# Substitutions in a minibinder against a Paenisporosarcina DinB family protein

Target sequence: MEWQSMFHYHKWATQKLLNHVDSLDASIFHQEAKNSFPSISETYSHVISVDYLWYKRLIGIAKPEWKQFDVSSVQSTKEAFAALHEKMEQFFSTLTDEQWKETVNFTNIKGAPFSNKRDEMFFTFINHSSYHRGQVTSFLRQFDLEGVPVDYIYFANEIQS

Starting binder: GDDDDDDDDGSEEEERMREEIDRALDRLADMIENGYPNGKEEVKALIAEIEKLLAPFKEINPEQYEEYMEQLEYLKEIAQ

This is the structural model for those sequences.
Amino acid sequence: MEWQSMFHYHKWATQKLLNHVDSLDASIFHQEAKNSFPSISETYSHVISVDYLWYKRLIGIAKPEWKQFDVSSVQSTKEAFAALHEKMEQFFSTLTDEQWKETVNFTNIKGAPFSNKRDEMFFTFINHSSYHRGQVTSFLRQFDLEGVPVDYIYFANEIQS
Amino acid sequence: GDDDDDDDDGSEEEERMREEIDRALDRLADMIENGYPNGKEEVKALIAEIEKLLAPFKEINPEQYEEYMEQLEYLKEIAQ
Repeated sequence: MEWQSMFHYHKWATQKLLNHVDSLDASIFHQEAKNSFPSISETYSHVISVDYLWYKRLIGIAKPEWKQFDVSSVQSTKEAFAALHEKMEQFFSTLTDEQWKETVNFTNIKGAPFSNKRDEMFFTFINHSSYHRGQVTSFLRQFDLEGVPVDYIYFANEIQS
Repeated sequence: GDDDDDDDDGSEEEERMREEIDRALDRLADMIENGYPNGKEEVKALIAEIEKLLAPFKEINPEQYEEYMEQLEYLKEIAQ
């Protein structure tokens, strides 16, 4: 499985949108508006906790505990993602192609059993984060602020230069 | 949990109640992990529904009730 491009994109998109938010008024990070979560910061709190949950499942912890991360500032959020993503990348670099296709047994946060291949689990959190980055952009537009391009093609073009 | 009593005649209704509670707890877990696609009001309503389902279960199977309450409180803490 070609995991490097997708995971490097995941890291790039995460940090690019957070850097953009960081360049704006600090008050918008916690500013409330109508969405699944009440703020950009709560949206990122969810995203990093879910990245962590999938990481723990991927390394073989069947029933990981939900972990809360420090989203008190954009900077603390960027640092938390970077630290988690470094650990995830180190683990992924140890996996063989056969191991990516292996089925892992795990549970949801209630304890119900699931069984999926590692590449399915990997794609899940990549895709999940992209969904929520759309919600972050929606917050910015509700605040009359500009978004920033985060489609994969921009990542591909940027790493060429 | 401990769901094997010596008298199985009453266990069909208890099993129906367990299945309903389990299904509702699974829906709550799914909503939490997916990021509340229908918003927090739906999550609050589901929590209230689970509490209603659990109330009569306490007398029926106190040990399983305690296990369900532990699961619900964990999920409520996350969902706040």

All structures and binding effects here are a prediction model's informed guesses, not measurements.

## Helix 1 and the loop after it

Design 1 introduced I32K/E33L. The binder's Ile32 had packed against the target's Trp66 and Ile109. Binder Glu33 had formed a salt bridge with target Arg57, packed against Leu53 and Ile109, and made hydrogen bonds from its backbone to His46 and to the backbone of Ile109. Predicted binding deteriorated sharply, and no reliable pose emerged. Putting a charge in a hydrophobic contact and removing an ion pair could each have been responsible.

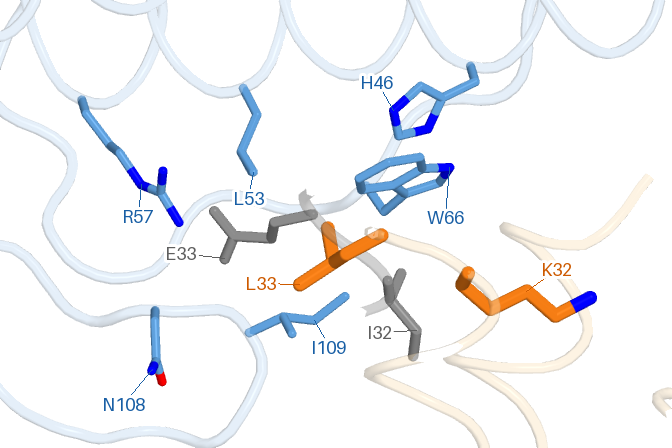
I32K/E33L near target Arg57, Trp66 and Ile109, with old side chains gray, new ones orange and target residues blue. Throughout, dashed lines are the polar contacts of just the one model drawn; a bond that most other predictions lack is treated as absent in the text.

Design 2, again from the starting binder, made E33M/G35Y, replacing Glu33 and a loop glycine whose backbone bonded to target His46. The pair was a major setback for predicted binding. The binder shifted: Met33 lay against target His46, Trp66 and Ile109, while Tyr35 only grazed target Ser36. Binder Ala29 and Asp30 engaged target Lys110 in place of Asp22 and Leu25, and Asp26 lost its bond to target Asn108. Hydrophobic packing apparently could not make up for the lost polar contacts.

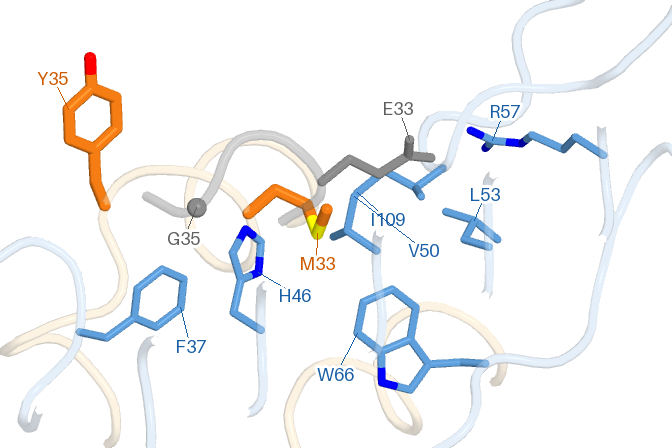
E33M/G35Y near target His46, Arg57, Trp66 and Ile109.

Design 3 combined E33S/G35F/L75F/I78E. Besides Glu33 and Gly35, it replaced binder Leu75 and Ile78, which rested on target Ile109 and Trp66 respectively. In terms of predicted binding, it was a long step backward, with no dependable pose. Serine cannot form a salt bridge, and glutamate probably suited the tryptophan surface poorly.

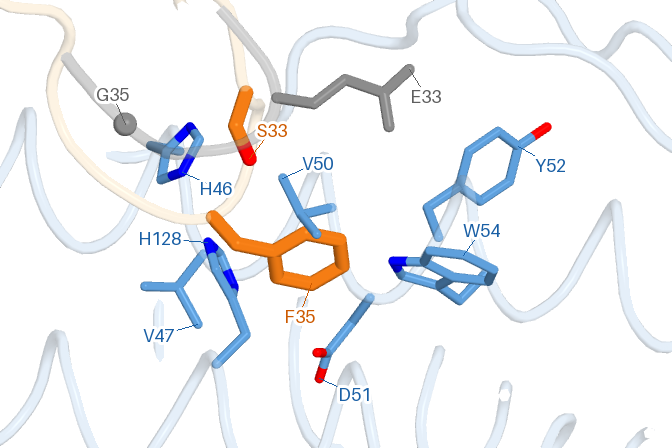
E33S/G35F overlaid on the working design's pose, near target His46, Val50 and His128.

Design 4 made L25F/E33D, changing the binder leucine that lay against target Lys110 and the glutamate paired with target Arg57. Given these substitutions, predicted binding dropped steeply and the binder could not be placed with confidence. Aspartate kept the charge but may have been too short to reach, although the bulkier Phe25 could also explain the loss.

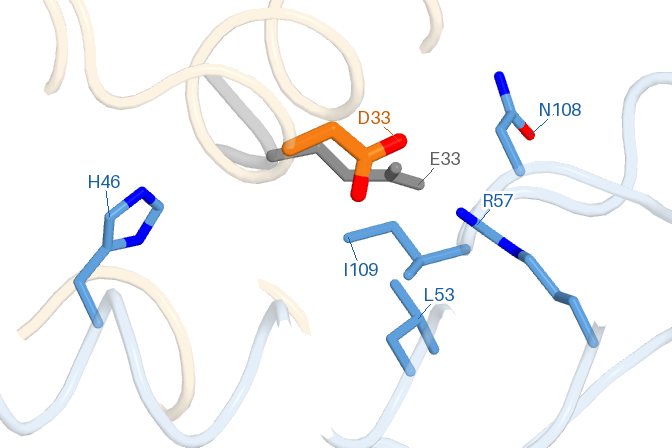
E33D near target His46, Leu53, Arg57 and Ile109.

Design 5, D22E/E33Y, altered the binder's salt bridges to target Lys110 and Arg57 respectively. The takeaway was much poorer predicted binding, without a credible pose. Position 22 stayed acidic, so the large, uncharged ring at 33 seemed the likelier cause.

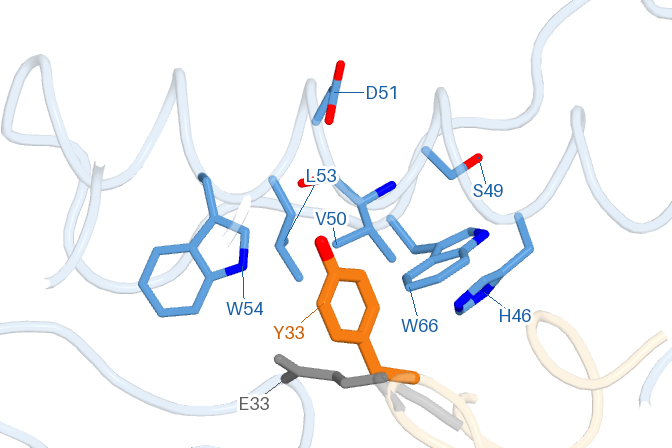
E33Y overlaid on the working design's pose, near target His46, Leu53 and Trp66.

Design 6 carried E33A/G35I/Q71M/L75I. Binder Glu33 and Gly35 had both bonded to target His46, while Gln71 and Leu75 had packed on target Lys110 and Ile109. The set was a severe setback for computed binding and gave no trustworthy pose. Alanine removed the carboxylate, and branched isoleucine may have restricted a loop that relied on glycine's flexibility.

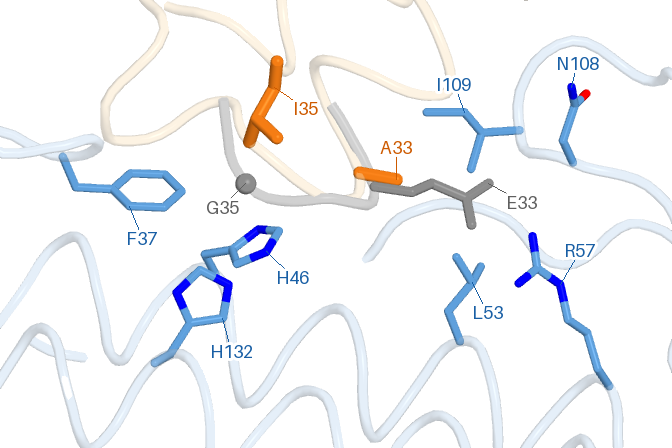
E33A/G35I overlaid on the working design's pose, near target His46, Arg57 and Ile109.

## Around the target's histidines

Design 7 made G1N/N34S. Binder Gly1 had no steady target contact, and Asn34 only brushed target His46, His128 and His132. In terms of predicted binding, this was an improvement, and it became the working design. Asn1 stayed clear of the target, while the backbone of Ser34 hydrogen-bonded to His132. The smaller side chain may have fitted more easily beside the histidines, though neither substitution was tested alone.

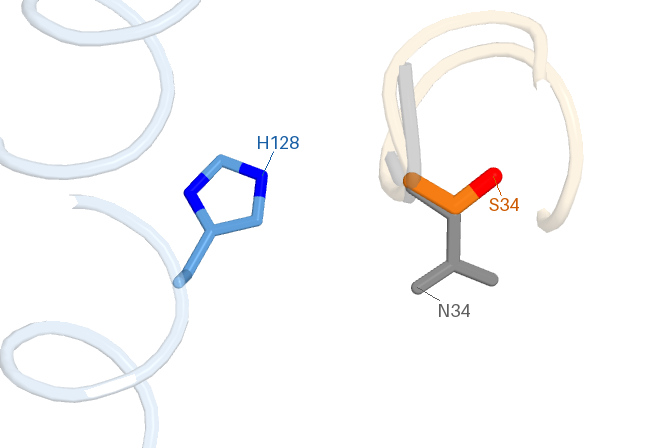
N34S near target His128.

Design 8 added D22E/E33V to that background. Binder Asp22 had paired with target Lys110, and Glu33 with Arg57, its backbone now also bonding to target His128. Predicted binding fell heavily, and no convincing pose was found. Valine, uncharged and a poor helix former, probably could not stand in for glutamate.

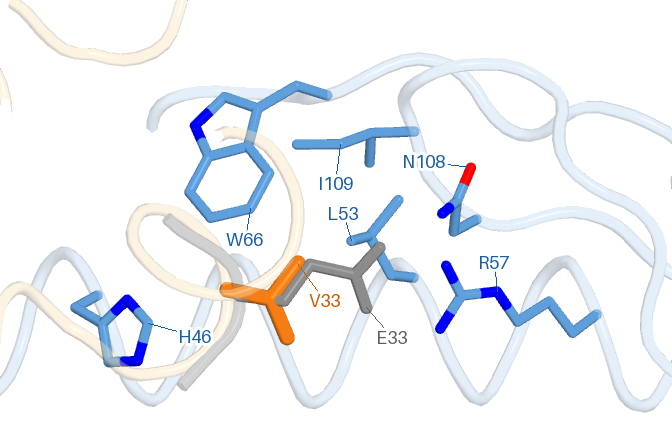
E33V overlaid on the working design's pose, near target His46, Arg57 and Ile109.

Design 9 tried D26Y/Y36G. Binder Asp26 now packed against target Lys110 and formed a salt bridge with it. Binder Tyr36 lay on target Phe37, with a backbone bond to target Ser36. The takeaway was a large decline in predicted binding, with the pose unresolved. Glycine offered no ring for Phe37, and Tyr26 may have been too bulky beside the lysine.

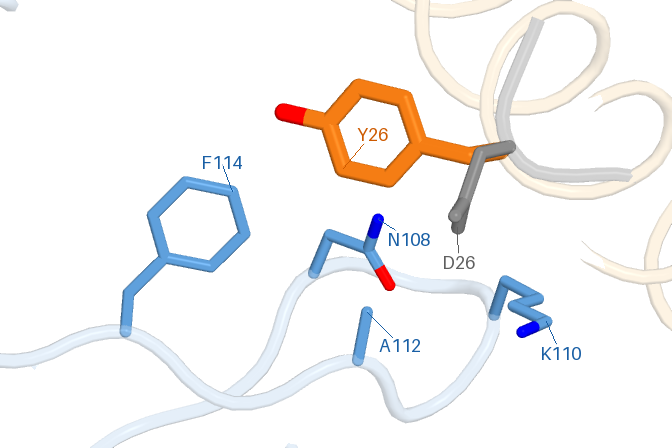
D26Y overlaid on the working design's pose, near target Asn108 and Lys110.

Design 10 made E12Y/S34N/Y36H/V43L. Binder Glu12 and Val43 had no steady target contacts, Ser34 bonded to target His132, and Tyr36 packed on target Phe37. These substitutions were a setback for predicted binding. Tyr12 and Leu43 remained off the interface, and binder Ile32 gained a backbone bond to target His46. The restored Asn34 kept the His132 bond, which therefore did not require serine. His36 left Phe37 and only skimmed target Ser36, so lost aromatic packing was a plausible cause.

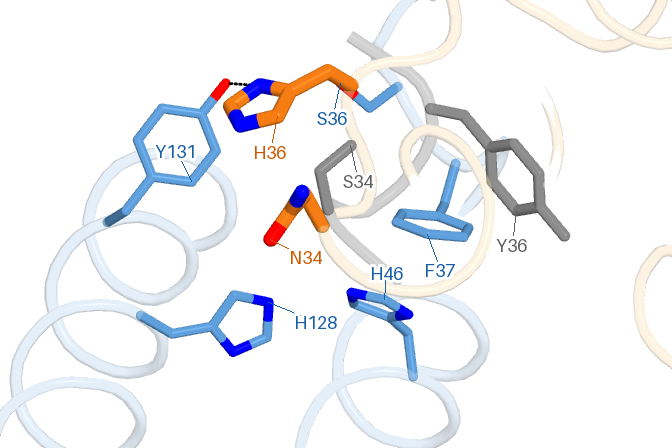
S34N/Y36H near target Ser36, Phe37, His46 and His128.

## The Ile109 and Lys110 loop

Design 11 combined D22G/D26A/E33R/L75S, replacing the binder's acidic partners for target Lys110 and Arg57 and the leucine on target Ile109. For predicted binding, it was a large step back from the working design and yielded no reliable pose. It removed acids facing a basic surface, and Arg33 would be expected to repel Arg57.

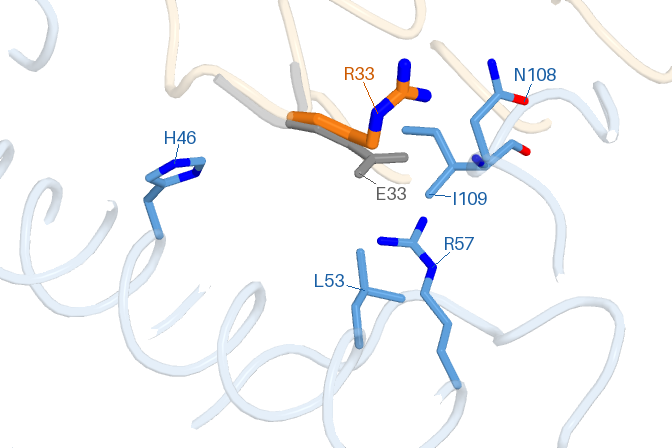
E33R overlaid on the working design's pose, near target Leu53, Arg57 and Ile109.

Design 12 introduced L25I/E33A/L75H/I78V. Along with Glu33, it changed the binder residues packing on target Lys110 (Leu25), Ile109 (Leu75) and Trp66 (Ile78). Computed binding dropped sharply, leaving the binder's placement uncertain. Weaker hydrophobic packing may have compounded the loss of the Arg57 salt bridge.

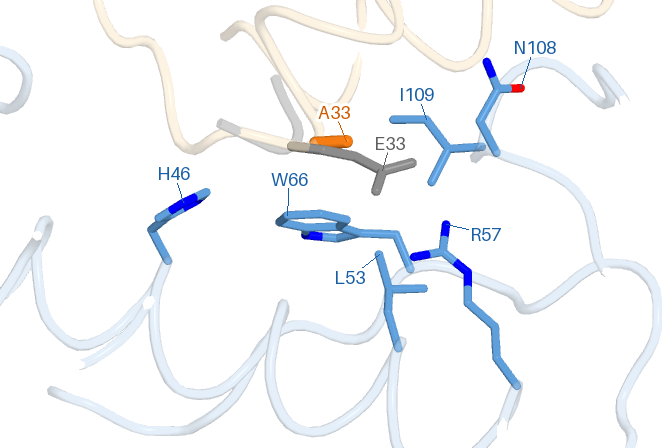
E33A overlaid on the working design's pose, near target Arg57, Trp66 and Ile109.

Design 13 made D26R/E33K/K40Y/Y74H. Binder Asp26 and Glu33 had paired with target Lys110 and Arg57, and Lys40 had lightly touched target Ser36 and Glu42. Binder Tyr74 had bonded to the backbone of target Trp66 and packed on Ile109. The takeaway was far weaker predicted binding and no dependable pose. Both charge reversals set like charges face to face, a likely source of repulsion.

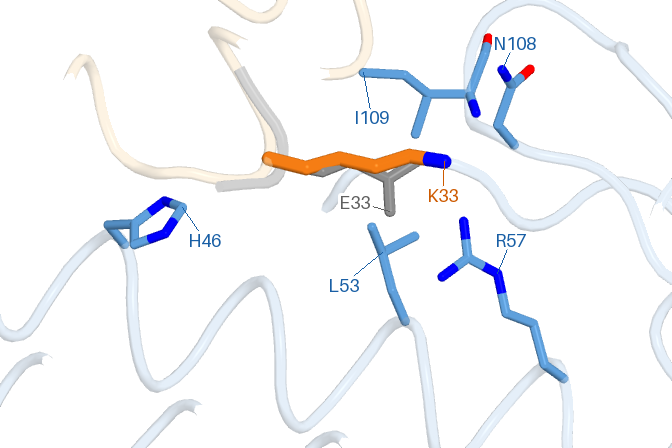
E33K overlaid on the working design's pose, near target His46, Arg57 and Ile109.

## Helices 2 and 3 and the edges of the site

Design 14 carried I32P/Y36F/Y74M/L75F. Binder Ile32 and Tyr74 had contacted target Trp66 and Ile109, Leu75 had touched Ile109, and Tyr36 had lain on target Phe37. The combination was a major setback for predicted binding, and no credible pose formed. Proline may have distorted helix 1 just ahead of Glu33, but the other substitutions could have contributed.

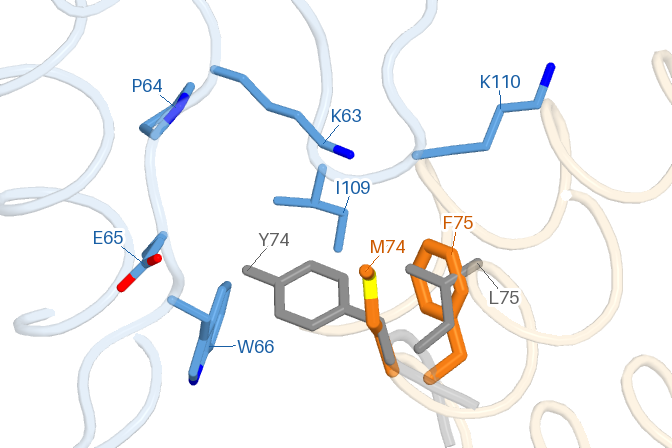
Y74M/L75F overlaid on the working design's pose, near target Lys63, Trp66 and Ile109.

Design 15, D22K/K40F, replaced the binder aspartate paired with target Lys110 and the lysine at the fringe of target Ser36 and Glu42. In terms of predicted binding, it fell far behind the working design. Lys22 made only glancing contact with Lys110, as did Phe40 with Ser36, while binder Glu33 gained packing on target Asn108. Trading a salt bridge for like charges probably hurt, as may removing the positive charge near Glu42.

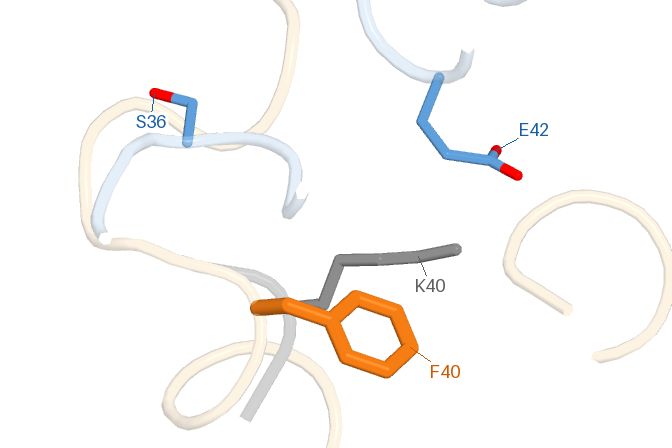
K40F near target Ser36 and Glu42.

Design 16 made D26N/Y36F/I60V/Y74E. Binder Asp26 had paired with target Lys110, Tyr36 had packed on target Phe37, and Tyr74 had contacted target Trp66 and Ile109. Binder Ile60 had no steady target contact. Given these substitutions, predicted binding rose, and this became the working design.

Asn26 hydrogen-bonded to target Asn108, Phe36 kept the tyrosine's contacts, and Val60 stayed off the interface. Glu74 formed a salt bridge with target Lys63. Binder Lys40 gained a salt bridge to target Glu42 and a backbone bond to Ser36, while binder Gln71 left target Lys110. The new ion pairs may have outweighed the lost contacts, though no single substitution could be credited.

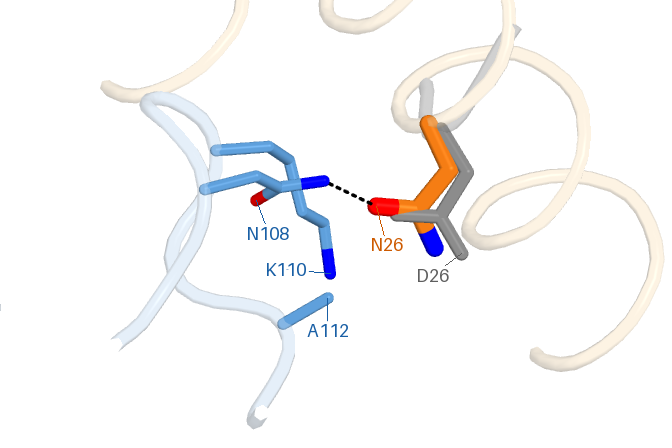
D26N near target Asn108, Lys110 and Ala112.

Design 17 added A29V/I32A/E33R/E74S to that background. Binder Ala29 and Ile32 had packed on target Ile109, Ile32 also on Trp66, and Glu33 and Glu74 had paired with target Arg57 and Lys63. The takeaway was a steep deterioration in predicted binding, with no trustworthy pose. Losing those salt bridges and trimming Ile32 probably left too little to hold the binder in place.

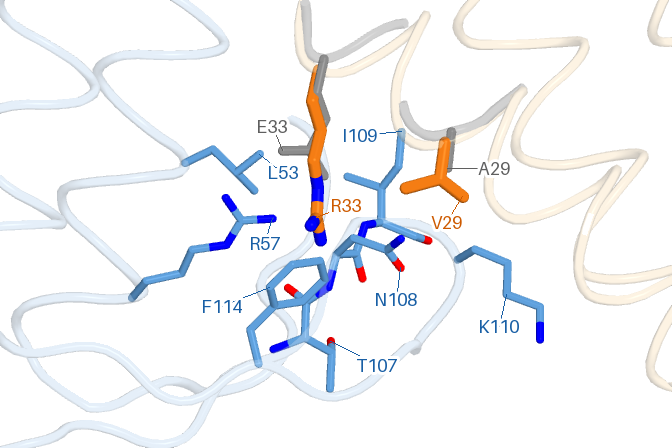
A29V/E33R overlaid on the working design's pose, near target Arg57, Ile109 and Lys110.

## The whole interface

Design 16 was the best overall, with a confidently modelled interface and better predicted binding than the starting binder. It carried G1N/D26N/N34S/Y36F/I60V/Y74E.

Final binder: NDDDDDDDDGSEEEERMREEIDRALNRLADMIESGFPNGKEEVKALIAEIEKLLAPFKEVNPEQYEEYMEQLEELKEIAQ

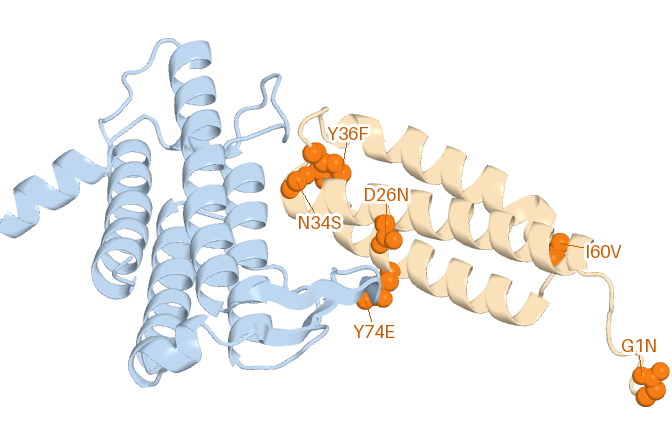
The final complex, with the target pale blue, the binder pale orange and side chains that differ from the start as orange spheres.

The predictions favored glutamate at binder position 33, long enough to pack on target Leu53 and Ile109 while pairing with Arg57. Every design that replaced it fared far worse, even with aspartate, although each also carried other substitutions. Around it, they favored Ala29, Ile32, Leu75 and Ile78 as hydrophobic cover for target Ile109 and Trp66, and Leu25 against target Lys110.

Where helix 1 ended, the preferred design had small residues, Ser34 and Gly35, with backbone bonds to the target's histidines, followed by an aromatic ring on target Phe37. Tyrosine and phenylalanine both made that contact. At the edges, the predictions favored complementary charges, with binder Asp22, Lys40 and Glu74 meeting target Lys110, Glu42 and Lys63 respectively. Position 26 accepted either aspartate or neutral asparagine.

They argued against positive charges facing target Arg57 or Lys110, bulky residues at binder positions 26 and 35, lysine or proline at 32, and glycine or histidine at 36, though all of these were seen only in combination with other substitutions.